# Editing a minibinder against a Paenibacillus F5/8 type C domain-containing protein

The target is an F5/8 type C domain-containing protein from Paenibacillus, or possibly one domain of it.

Target sequence: MTKFNQNPENYSFFMNPVVIAEENVSTNGDSKNTFPKNVLVDNNLYWESSLSGKGGEIIFKLDEGKTINDILLAQPTFRAFILSFSFHGSNDGVNWFRLGQVETLPTTAKTTYQFSNEIPFQYYKITVLSSGLNSSTSYYGIRYIELRTALINGVPAYRASNLNPAIAE

Starting minibinder, 70 residues: SEEEAARARIRRNIRVLETALKYGLEPEIRMIPAAPGMEDEDLPDEDKPKAVMTRDQARQAIKDMKELLA

In silico complex, binder last:
């Protein structure tokens, strides 16, 4: 078996990350001095939900429908970790189709989450379902995110998952 | 409890990543839905969402998760 480069961008081929205009990122509430647009730039700024514990939502409107099946996510270093979130797609921003639910790795390291989506959507939403190990009042957010269409050998990366028997269960 | 379940999952994920690093395998974790009745609960295992990362990202994740559990 040929070994691949250990960088996520090199273990699979993907289209360039979607470019998202700052005005096309919205939420259901932000903590003071944090802004949804901060998630579009890979620096130390971040968005933090004003809803503690869970229930925070962030929505990305794309300039046209695109098939997103891959999320690169980085969490802030000074907040509770998101422990689970759901991912939804929509073409009208009102009727949402569930693409999957993630139990995160609680880490500041960038982590890629891949979903089984073959439908182009213009809107994508993340809803936080839990955060923190031990608090109903945890503060959580997102530092950086990329929405991508990941491919391996011309097929979506979510279908090329059986390369690590220790993880396959 | 919810906290005990989260801790158990995090311990399992640490073991999965450490095993992948030990044997030179790609770090990858397949997800299980967190809530009953969700649409992806019924998906075949190969269609469920997954987490992937580089080996360096996995090393950092292991460190962070161990610190969280301490």
């Amino acid at each position: 078996m040929t070994k691949f480069n250990q960088n996520p961008e090199n273990y699979s081929f993907f289209m360039n990350p979607v470019v998202i205009a700052e005005e096309n990122v919205s939420t259901n509430g932000d903590s003071k001095n944090t802004f949804p647009k901060n998630v579009l730039v890979d620096n130390n700024l971040y968005w933090e939900s004003s809803l503690s514990g869970k229930g925070g939502e962030i929505i990305f409107k794309l300039d046209e429908g695109k098939t997103i099946n891959d999320i690169l996510l980085a969490q802030p270093t000074f907040r509770a970790f998101i422990l689970s979130f759901s991912f939804h797609g929509s073409n009208d921003g009102v009727n949402w189709f569930r693409l999957g639910q993630v139990e995160t790795l609680p880490t500041t390291a960038k982590t890629t989450y891949q979903f089984s989506n073959e439908i182009p959507f213009q809107y994508y939403k993340i809803t936080v379902l839990s955060s923190g190990l031990n608090s109903s009042t945890s503060y959580y957010g997102i530092r950086y995110i990329e929405l991508r269409t990941a491919l391996i050998n011309g097929v979506p990366a979510y279908r090329a998952s059986n390369l690590n028997p220790a993880i396959a269960e | 409890s919810e906290e005990e379940a989260a801790r158990a999952r995090i311990r399992r994920n640490i073991r999965v990543l450490e095993t992948a690093l030990k044997y030179g395998l790609e770090p990858e974790i397949r997800m299980i839905p967190a809530a009953p009745g969700m649409e992806d609960e019924d998906l075949p295992d190969e269609d469920k969402p997954k987490a992937v990362m580089t080996r360096d990202q996995a090393r950092q994740a292991i460190k962070d998760m161990k610190e969280l559990l301490a």

The site combines target strands, carrying Glu103 and Tyr113, with the loop from Thr104 to Lys110. The binder's two helices rest against that loop and the target's Leu133, while its second strand pairs with the target backbone at Thr112 and Gln114.

All structures and binding outcomes here come from computation, not experiment. Each candidate is one edit to the incumbent, the best design so far, and is compared with it.

## Candidate 1: M38D

Binder Met38 lies in a loop and only grazes target Gln101 and Leu129. When M38D is introduced into the incumbent, predicted binding is essentially unchanged, and the edit is dropped.

The aspartate brushes target Arg98 and Gln101 without forming a steady salt bridge. A nearby opposite charge apparently offers little when contact is so loose.

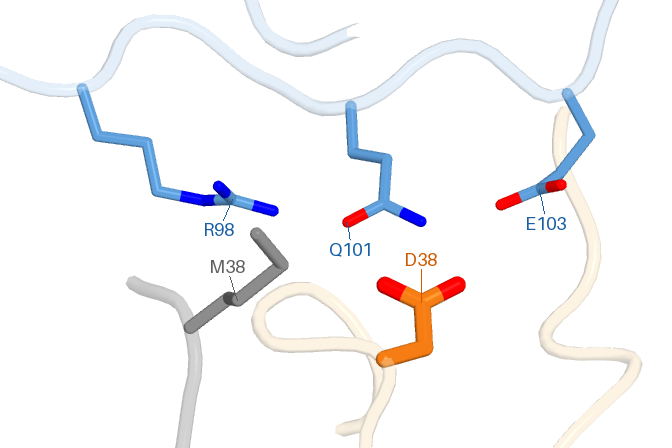
M38D near target Arg98, Gln101 and Glu103, with the old binder laid onto the new pose (old side chain gray, new one orange, target residues blue). Dashes in these pictures mark polar contacts in a single prediction; the discussion ignores those that don't recur across predictions.

## Candidate 2: R9Y

Arg9, in the binder's first helix, forms a salt bridge with target Glu103 and hydrogen-bonds to the backbone of target Leu83 and Thr104. The R9Y variant, modelled in complex with the target, appears to be a much weaker binder.

Tyrosine lies against Glu103 and bonds to the target backbone there and at Thr104, but the salt bridge is gone and the binder shifts. Accommodating a rigid ring may be costly, perhaps more so than losing the charge.

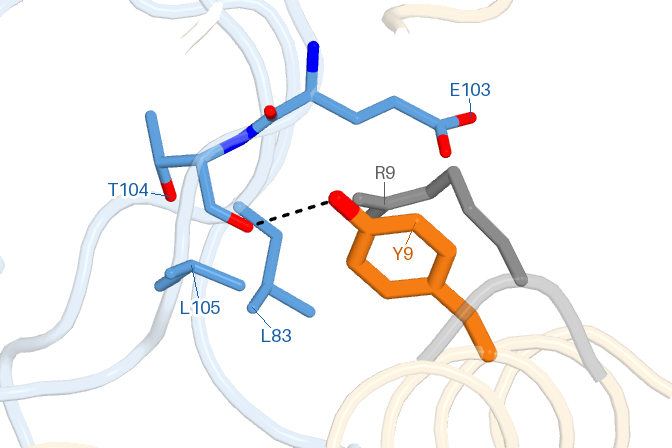
R9Y with target Leu83, Glu103, Thr104 and Leu105.

## Candidate 3: A51D

Ala51, on the binder's second strand, rests against target Tyr113. The A51D substitution is predicted to reduce affinity sharply.

No reliable bound arrangement emerges, so new contacts cannot be read. A snug space beside an aromatic ring plausibly suits a methyl group better than a larger carboxylate that must shed its water.

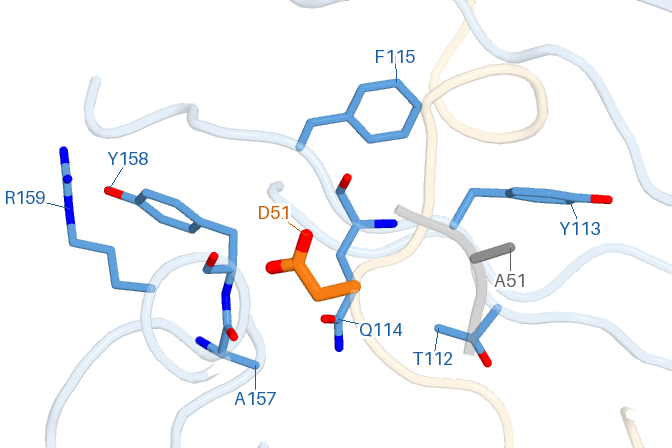
A51D laid onto the earlier design's pose, near target Thr112 to Phe115 and Ala157 to Arg159.

## Candidate 4: D64Q

Asp64, in the binder's second helix, hydrogen-bonds to target Thr107 and Thr108, including the latter's backbone. With D64Q in the incumbent, computed binding stays about the same, and aspartate is retained.

Glutamine makes the same bonds, suggesting that these threonines need a polar partner but not a charged one. Binder Arg9 also loses its bonds to the target backbone, with no evident net cost.

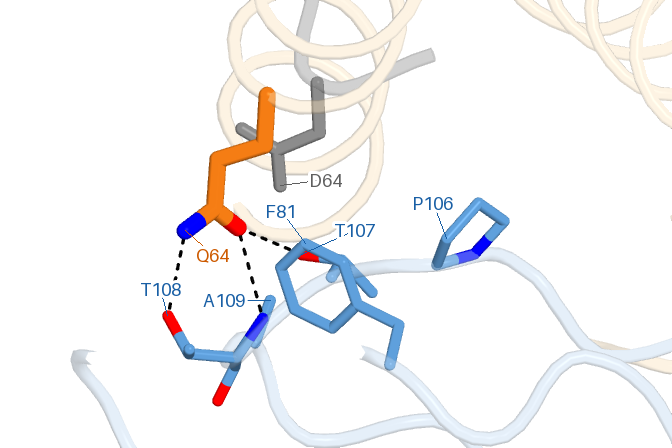
D64Q with target Phe81 and Pro106 to Ala109.

## Candidate 5: M65L

Binder Met65 extends from the second helix onto target Leu105 and Pro106. In the modelled complex, the M65L variant looks far weaker.

Leucine touches only Pro106, the binder moves, and its Ile29 also leaves Leu105. Although both side chains are hydrophobic, the shorter, branched one probably cannot reproduce methionine's flexible reach.

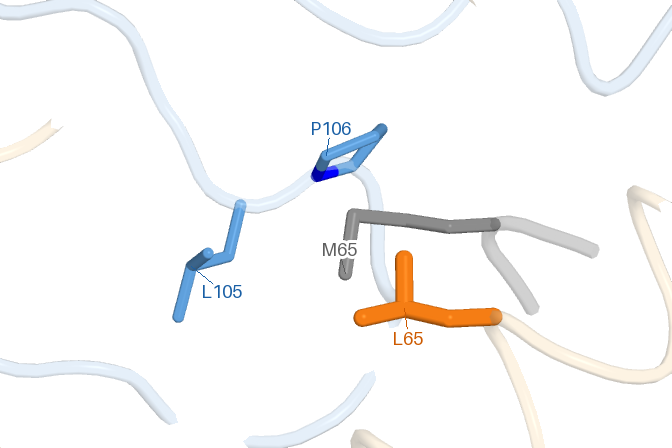
M65L with target Leu105 and Pro106.

## Candidate 6: I10R

Ile10, in the binder's first helix, sits against target Pro106. The I10R substitution greatly lowers predicted affinity.

The variant cannot be placed on the target with confidence. A likely explanation is that a long, charged side chain fits poorly where a compact hydrocarbon meets the proline ring.

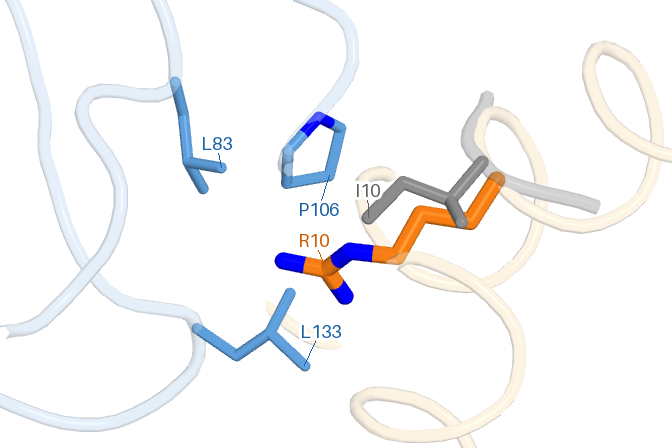
I10R laid onto the earlier design's pose, with target Leu83, Pro106 and Leu133.

## Candidate 7: I32V

Ile32, on the binder's first strand, makes only glancing contact with target Glu103. When I32V enters the incumbent, expected binding hardly changes, so isoleucine stays.

Valine has no persistent target contact. Trimming a side chain that is scarcely engaged seems to cost little, and both residues suit a strand.

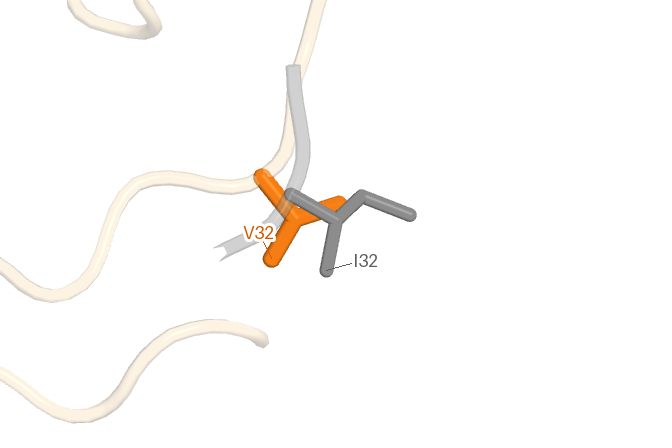
I32V, with no target residue close enough to be drawn.

## Candidate 8: N13R

Asn13, in the binder's first helix, touches target Leu105. The N13R variant, modelled with the target, is seemingly a stronger binder and becomes the incumbent.

Arginine keeps that contact, adds a salt bridge with target Glu103 and bonds to the backbone of target Thr104. Its hydrocarbon stem and charged tip probably suit this junction of nonpolar and acidic surface. The pose shifts too: binder Arg9 gives up its bonds to the target backbone, binder Met31 replaces Ile29 against Leu105, and binder Arg30 reaches target Gln114.

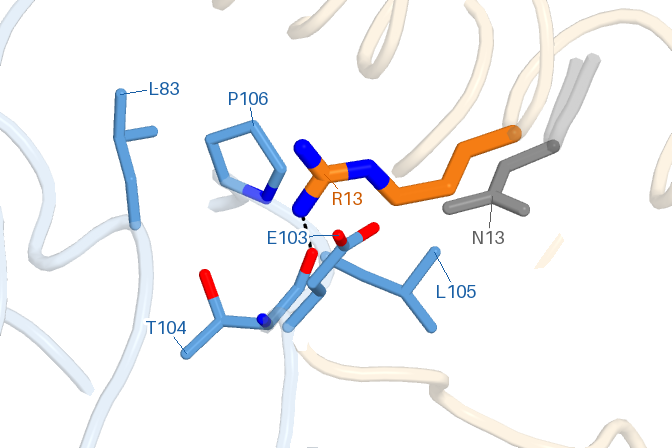
N13R with target Leu83 and Glu103 to Pro106.

## Candidate 9: P49M

In the new incumbent, the binder's loop residue Pro49 nestles against target Val102 and Phe115. The P49M substitution is predicted to reduce affinity.

Methionine keeps Phe115 but trades Val102 for target Gly100 and Gln101. The binder shifts, losing its Arg13 salt bridge and the backbone bond between its Pro33 and target Glu103. Proline's compact rigidity may help hold those contacts in register.

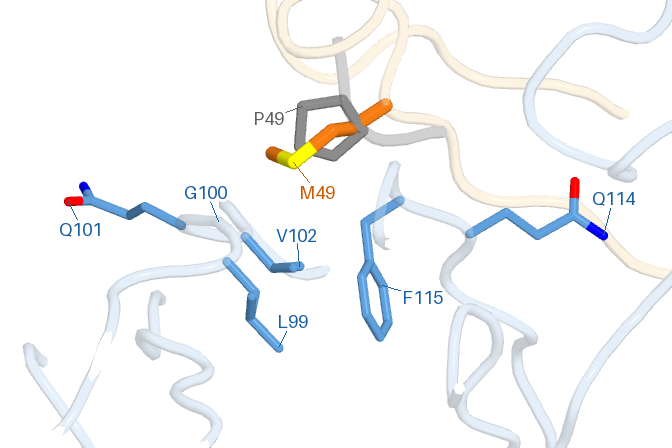
P49M with target Leu99 to Val102, Gln114 and Phe115.

## Candidate 10: D64E

Binder Asp64 still hydrogen-bonds to target Thr107 and Thr108. When D64E is introduced, modelled binding weakens.

Glutamate preserves these bonds, but the pose changes and binder Arg30, Met31 and Pro33 lose contacts. Length alone is an unlikely cause, since glutamine is tolerated in the starting design. Carrying the charge farther out may matter, or the Arg13 incumbent may be less accommodating.

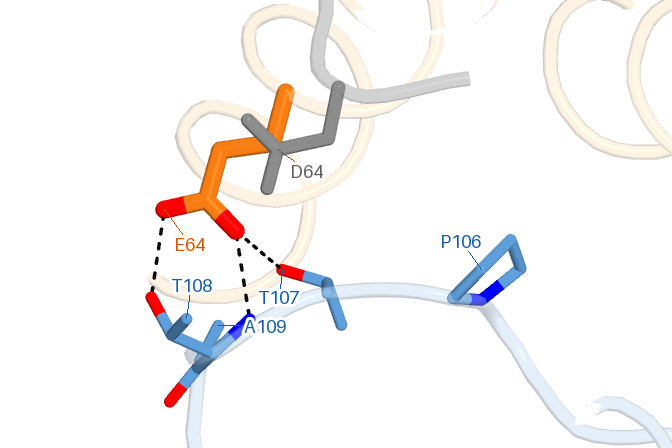
D64E with target Pro106, Thr107, Thr108 and Ala109.

## Candidate 11: R30L

Arg30, on the binder's first strand, hydrogen-bonds to target Gln114 and the backbone of target Ala157. The modelled R30L variant appears to bind more weakly.

Leucine finds no lasting partner, and as the binder moves, its Pro33 loses hold of target Val102 and Glu103. This position probably needs a long hydrogen-bond donor to span the gap.

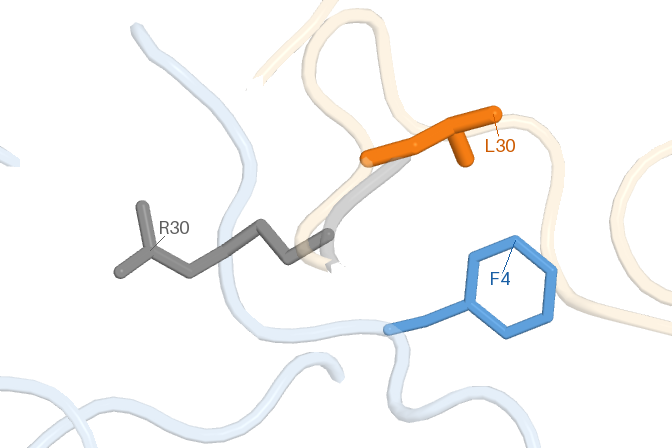
R30L near target Phe4, with the old binder laid onto the new pose.

## Candidate 12: A51L

Binder Ala51 presents its methyl group to target Tyr113. The A51L substitution causes a large drop in computed affinity.

Leucine instead meets target Leu105, Thr111 and Thr112, and the displaced binder loses contacts through its Arg30, Met31 and Pro33. Since both aspartate and leucine fare badly, size is the likely constraint beside the paired strands.

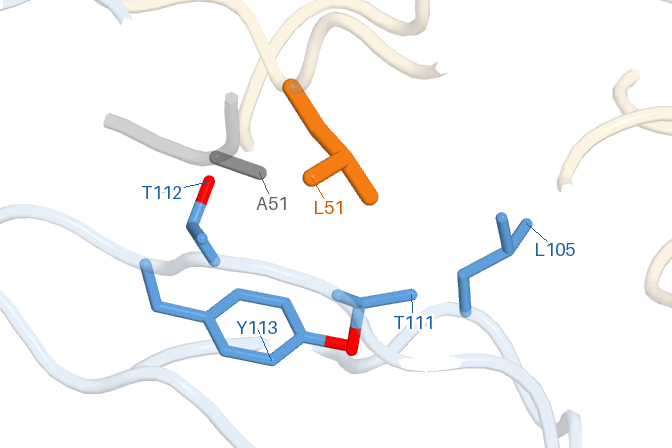
A51L with target Leu105, Thr111, Thr112 and Tyr113.

## Candidate 13: P33V

Pro33, in the loop after the binder's first strand, touches target Val102 and shares a backbone hydrogen bond with target Glu103. When P33V is introduced into the incumbent, predicted binding improves, and N13R/P33V is carried forward.

Valine keeps both contacts and also reaches target Tyr113, while binder Ala35 gains a backbone bond with target Gln101. Fuller hydrophobic packing and valine's preference for an extended backbone may both help. Binder Arg13 exchanges its Glu103 salt bridge for a bond to that residue's backbone, so this particular ion pair seems dispensable.

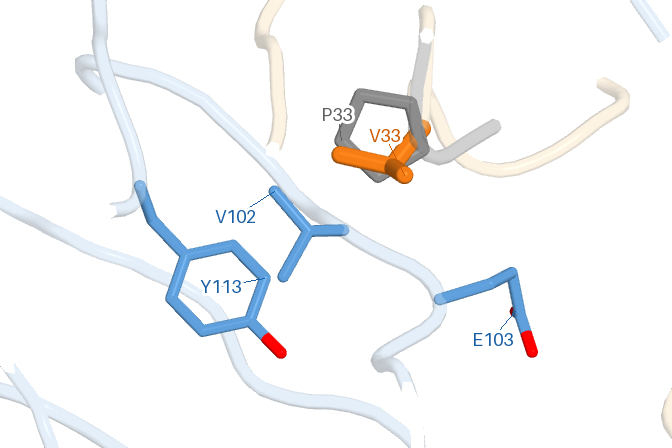
P33V with target Val102, Glu103 and Tyr113.

## Candidate 14: P44E

Binder Pro44 sits in a loop with no regular target contact. Modelled in the complex, the P44E variant seems no different as a binder and is not kept.

Glutamate likewise finds no partner, as expected for a position outside the interface.

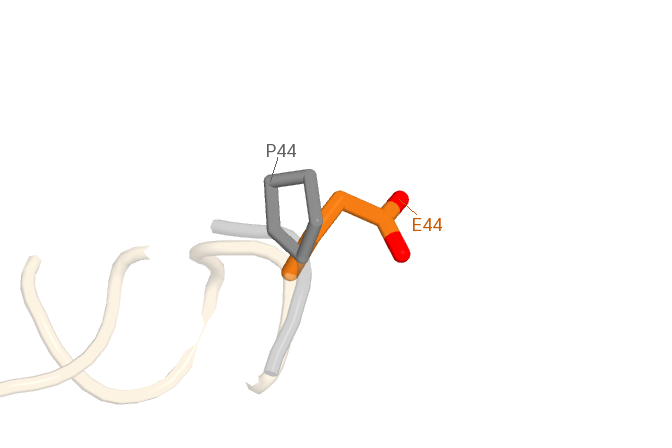
P44E, with no target residue near enough to be shown.

## Candidate 15: L68N

Leu68, near the end of the binder's second helix, lies against target Pro106 and Leu133. The L68N substitution reduces expected affinity.

Asparagine touches target Phe81 and Leu133 and bonds to the Pro106 backbone, while binder Glu3, Met31 and Met53 lose packing contacts. The new hydrogen bond apparently fails to repay the loss of hydrophobic cover.

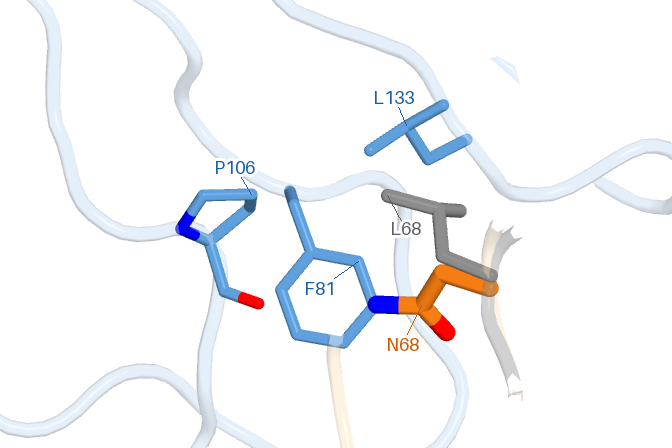
L68N with target Phe81, Pro106 and Leu133.

## Candidate 16: Q60E

Gln60, in the binder's second helix, leans on target Ala109. When Q60E is introduced, computed binding is essentially unchanged, and the incumbent stands.

Glutamate makes the same contact. The two side chains have similar shapes, and the alanine presumably has little preference about their charge.

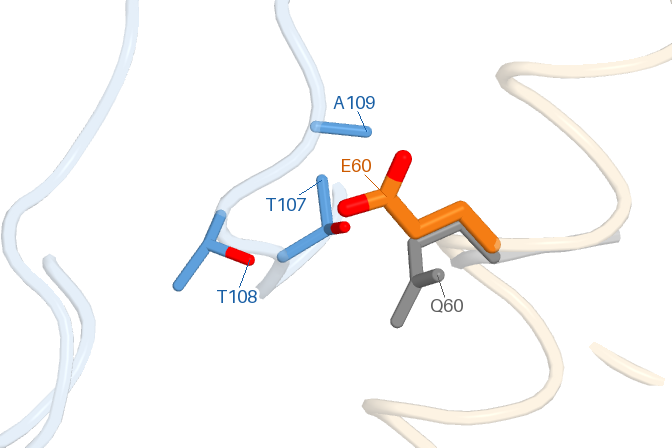
Q60E with target Thr107, Thr108 and Ala109.

## Candidate 17: D40M

Asp40, in a binder loop, forms a salt bridge with target Arg98, touches target Gly100 and bonds to the backbone of target Gln101. The modelled D40M variant appears to bind about equally well and is not adopted.

Methionine lies along Gly100 and Gln101, while binder Ala35 gains contact with target Val102 and binder Asp47 with target Ser116. These gains may offset the lost polar bonds, especially as exposed salt bridges often contribute little.

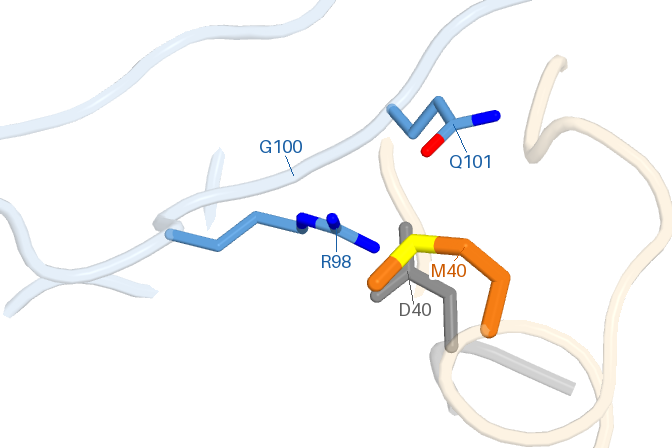
D40M with target Arg98, Gly100 and Gln101.

## Candidate 18: R9L

Binder Arg9 now engages only target Glu103, through packing and a salt bridge. The R9L substitution is neutral for predicted affinity, and arginine stays.

Leucine still touches Glu103, binder Arg12 takes over the salt bridge, and binder Ala6 and Leu17 gain packing. Charge at position 9 therefore seems optional here. Tyrosine's penalty may reflect its shape, or the different starting background, which lacks Arg13.

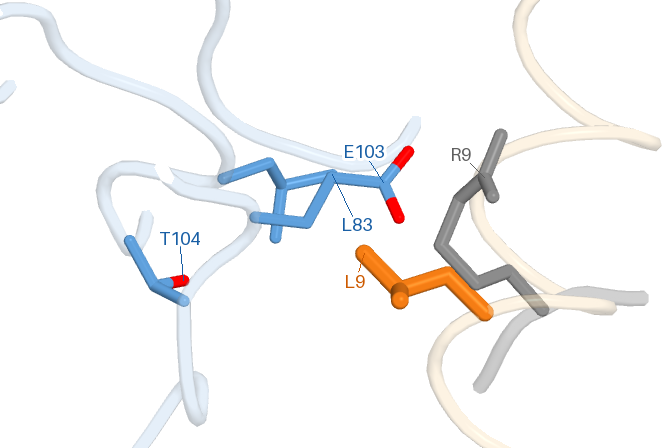
R9L with target Leu83, Glu103 and Thr104.

## The final design

The best design is N13R/P33V. It is predicted to bind far better than the start, and its interface is modelled with confidence.

Final sequence: SEEEAARARIRRRIRVLETALKYGLEPEIRMIVAAPGMEDEDLPDEDKPKAVMTRDQARQAIKDMKELLA

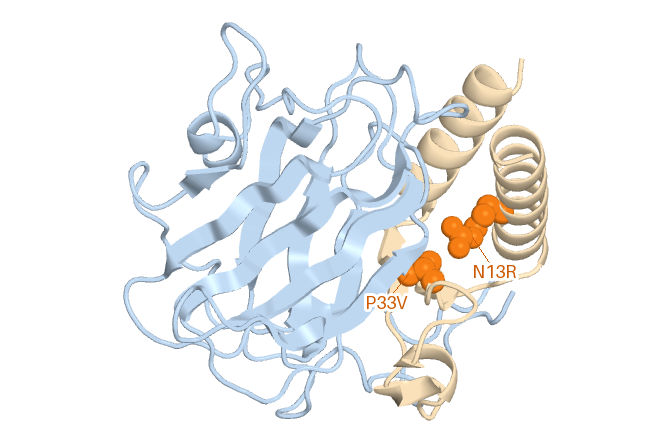
The final complex, with the target pale blue, the binder pale orange and the N13R/P33V side chains as orange spheres.

## What this target wants from a binder

The predictions favor well-fitted hydrophobic cover over target Leu105, Pro106 and Leu133, supplied by binder Ile10, Met65 and Leu68. Beside target Tyr113, they favor a small alanine at binder position 51 and valine at 33, with backbone pairing along both target strands.

Among polar contacts, they favor arginine at binder position 13, spanning target Glu103 to Leu105, and at position 30. In the final model both also reach the target's C-terminal stretch, Arg13 pairing with Glu169 and Arg30 bonding to the backbone of Tyr158 and Asn164. Binder position 64 suits a hydrogen-bonding partner for target Thr107 and Thr108: aspartate or, in the starting design at least, glutamine.

On the binder, the predictions disfavor enlarging Ala51, putting charge or polarity at 10 or 68, and introducing tyrosine at 9, leucine at 30 or 65, methionine at 49 or glutamate at 64. Positions 32, 38, 40, 44 and 60 tolerate the edits tried. Overall, they favor side chains that add contact while preserving the surrounding fit, since a local gain often comes with losses elsewhere.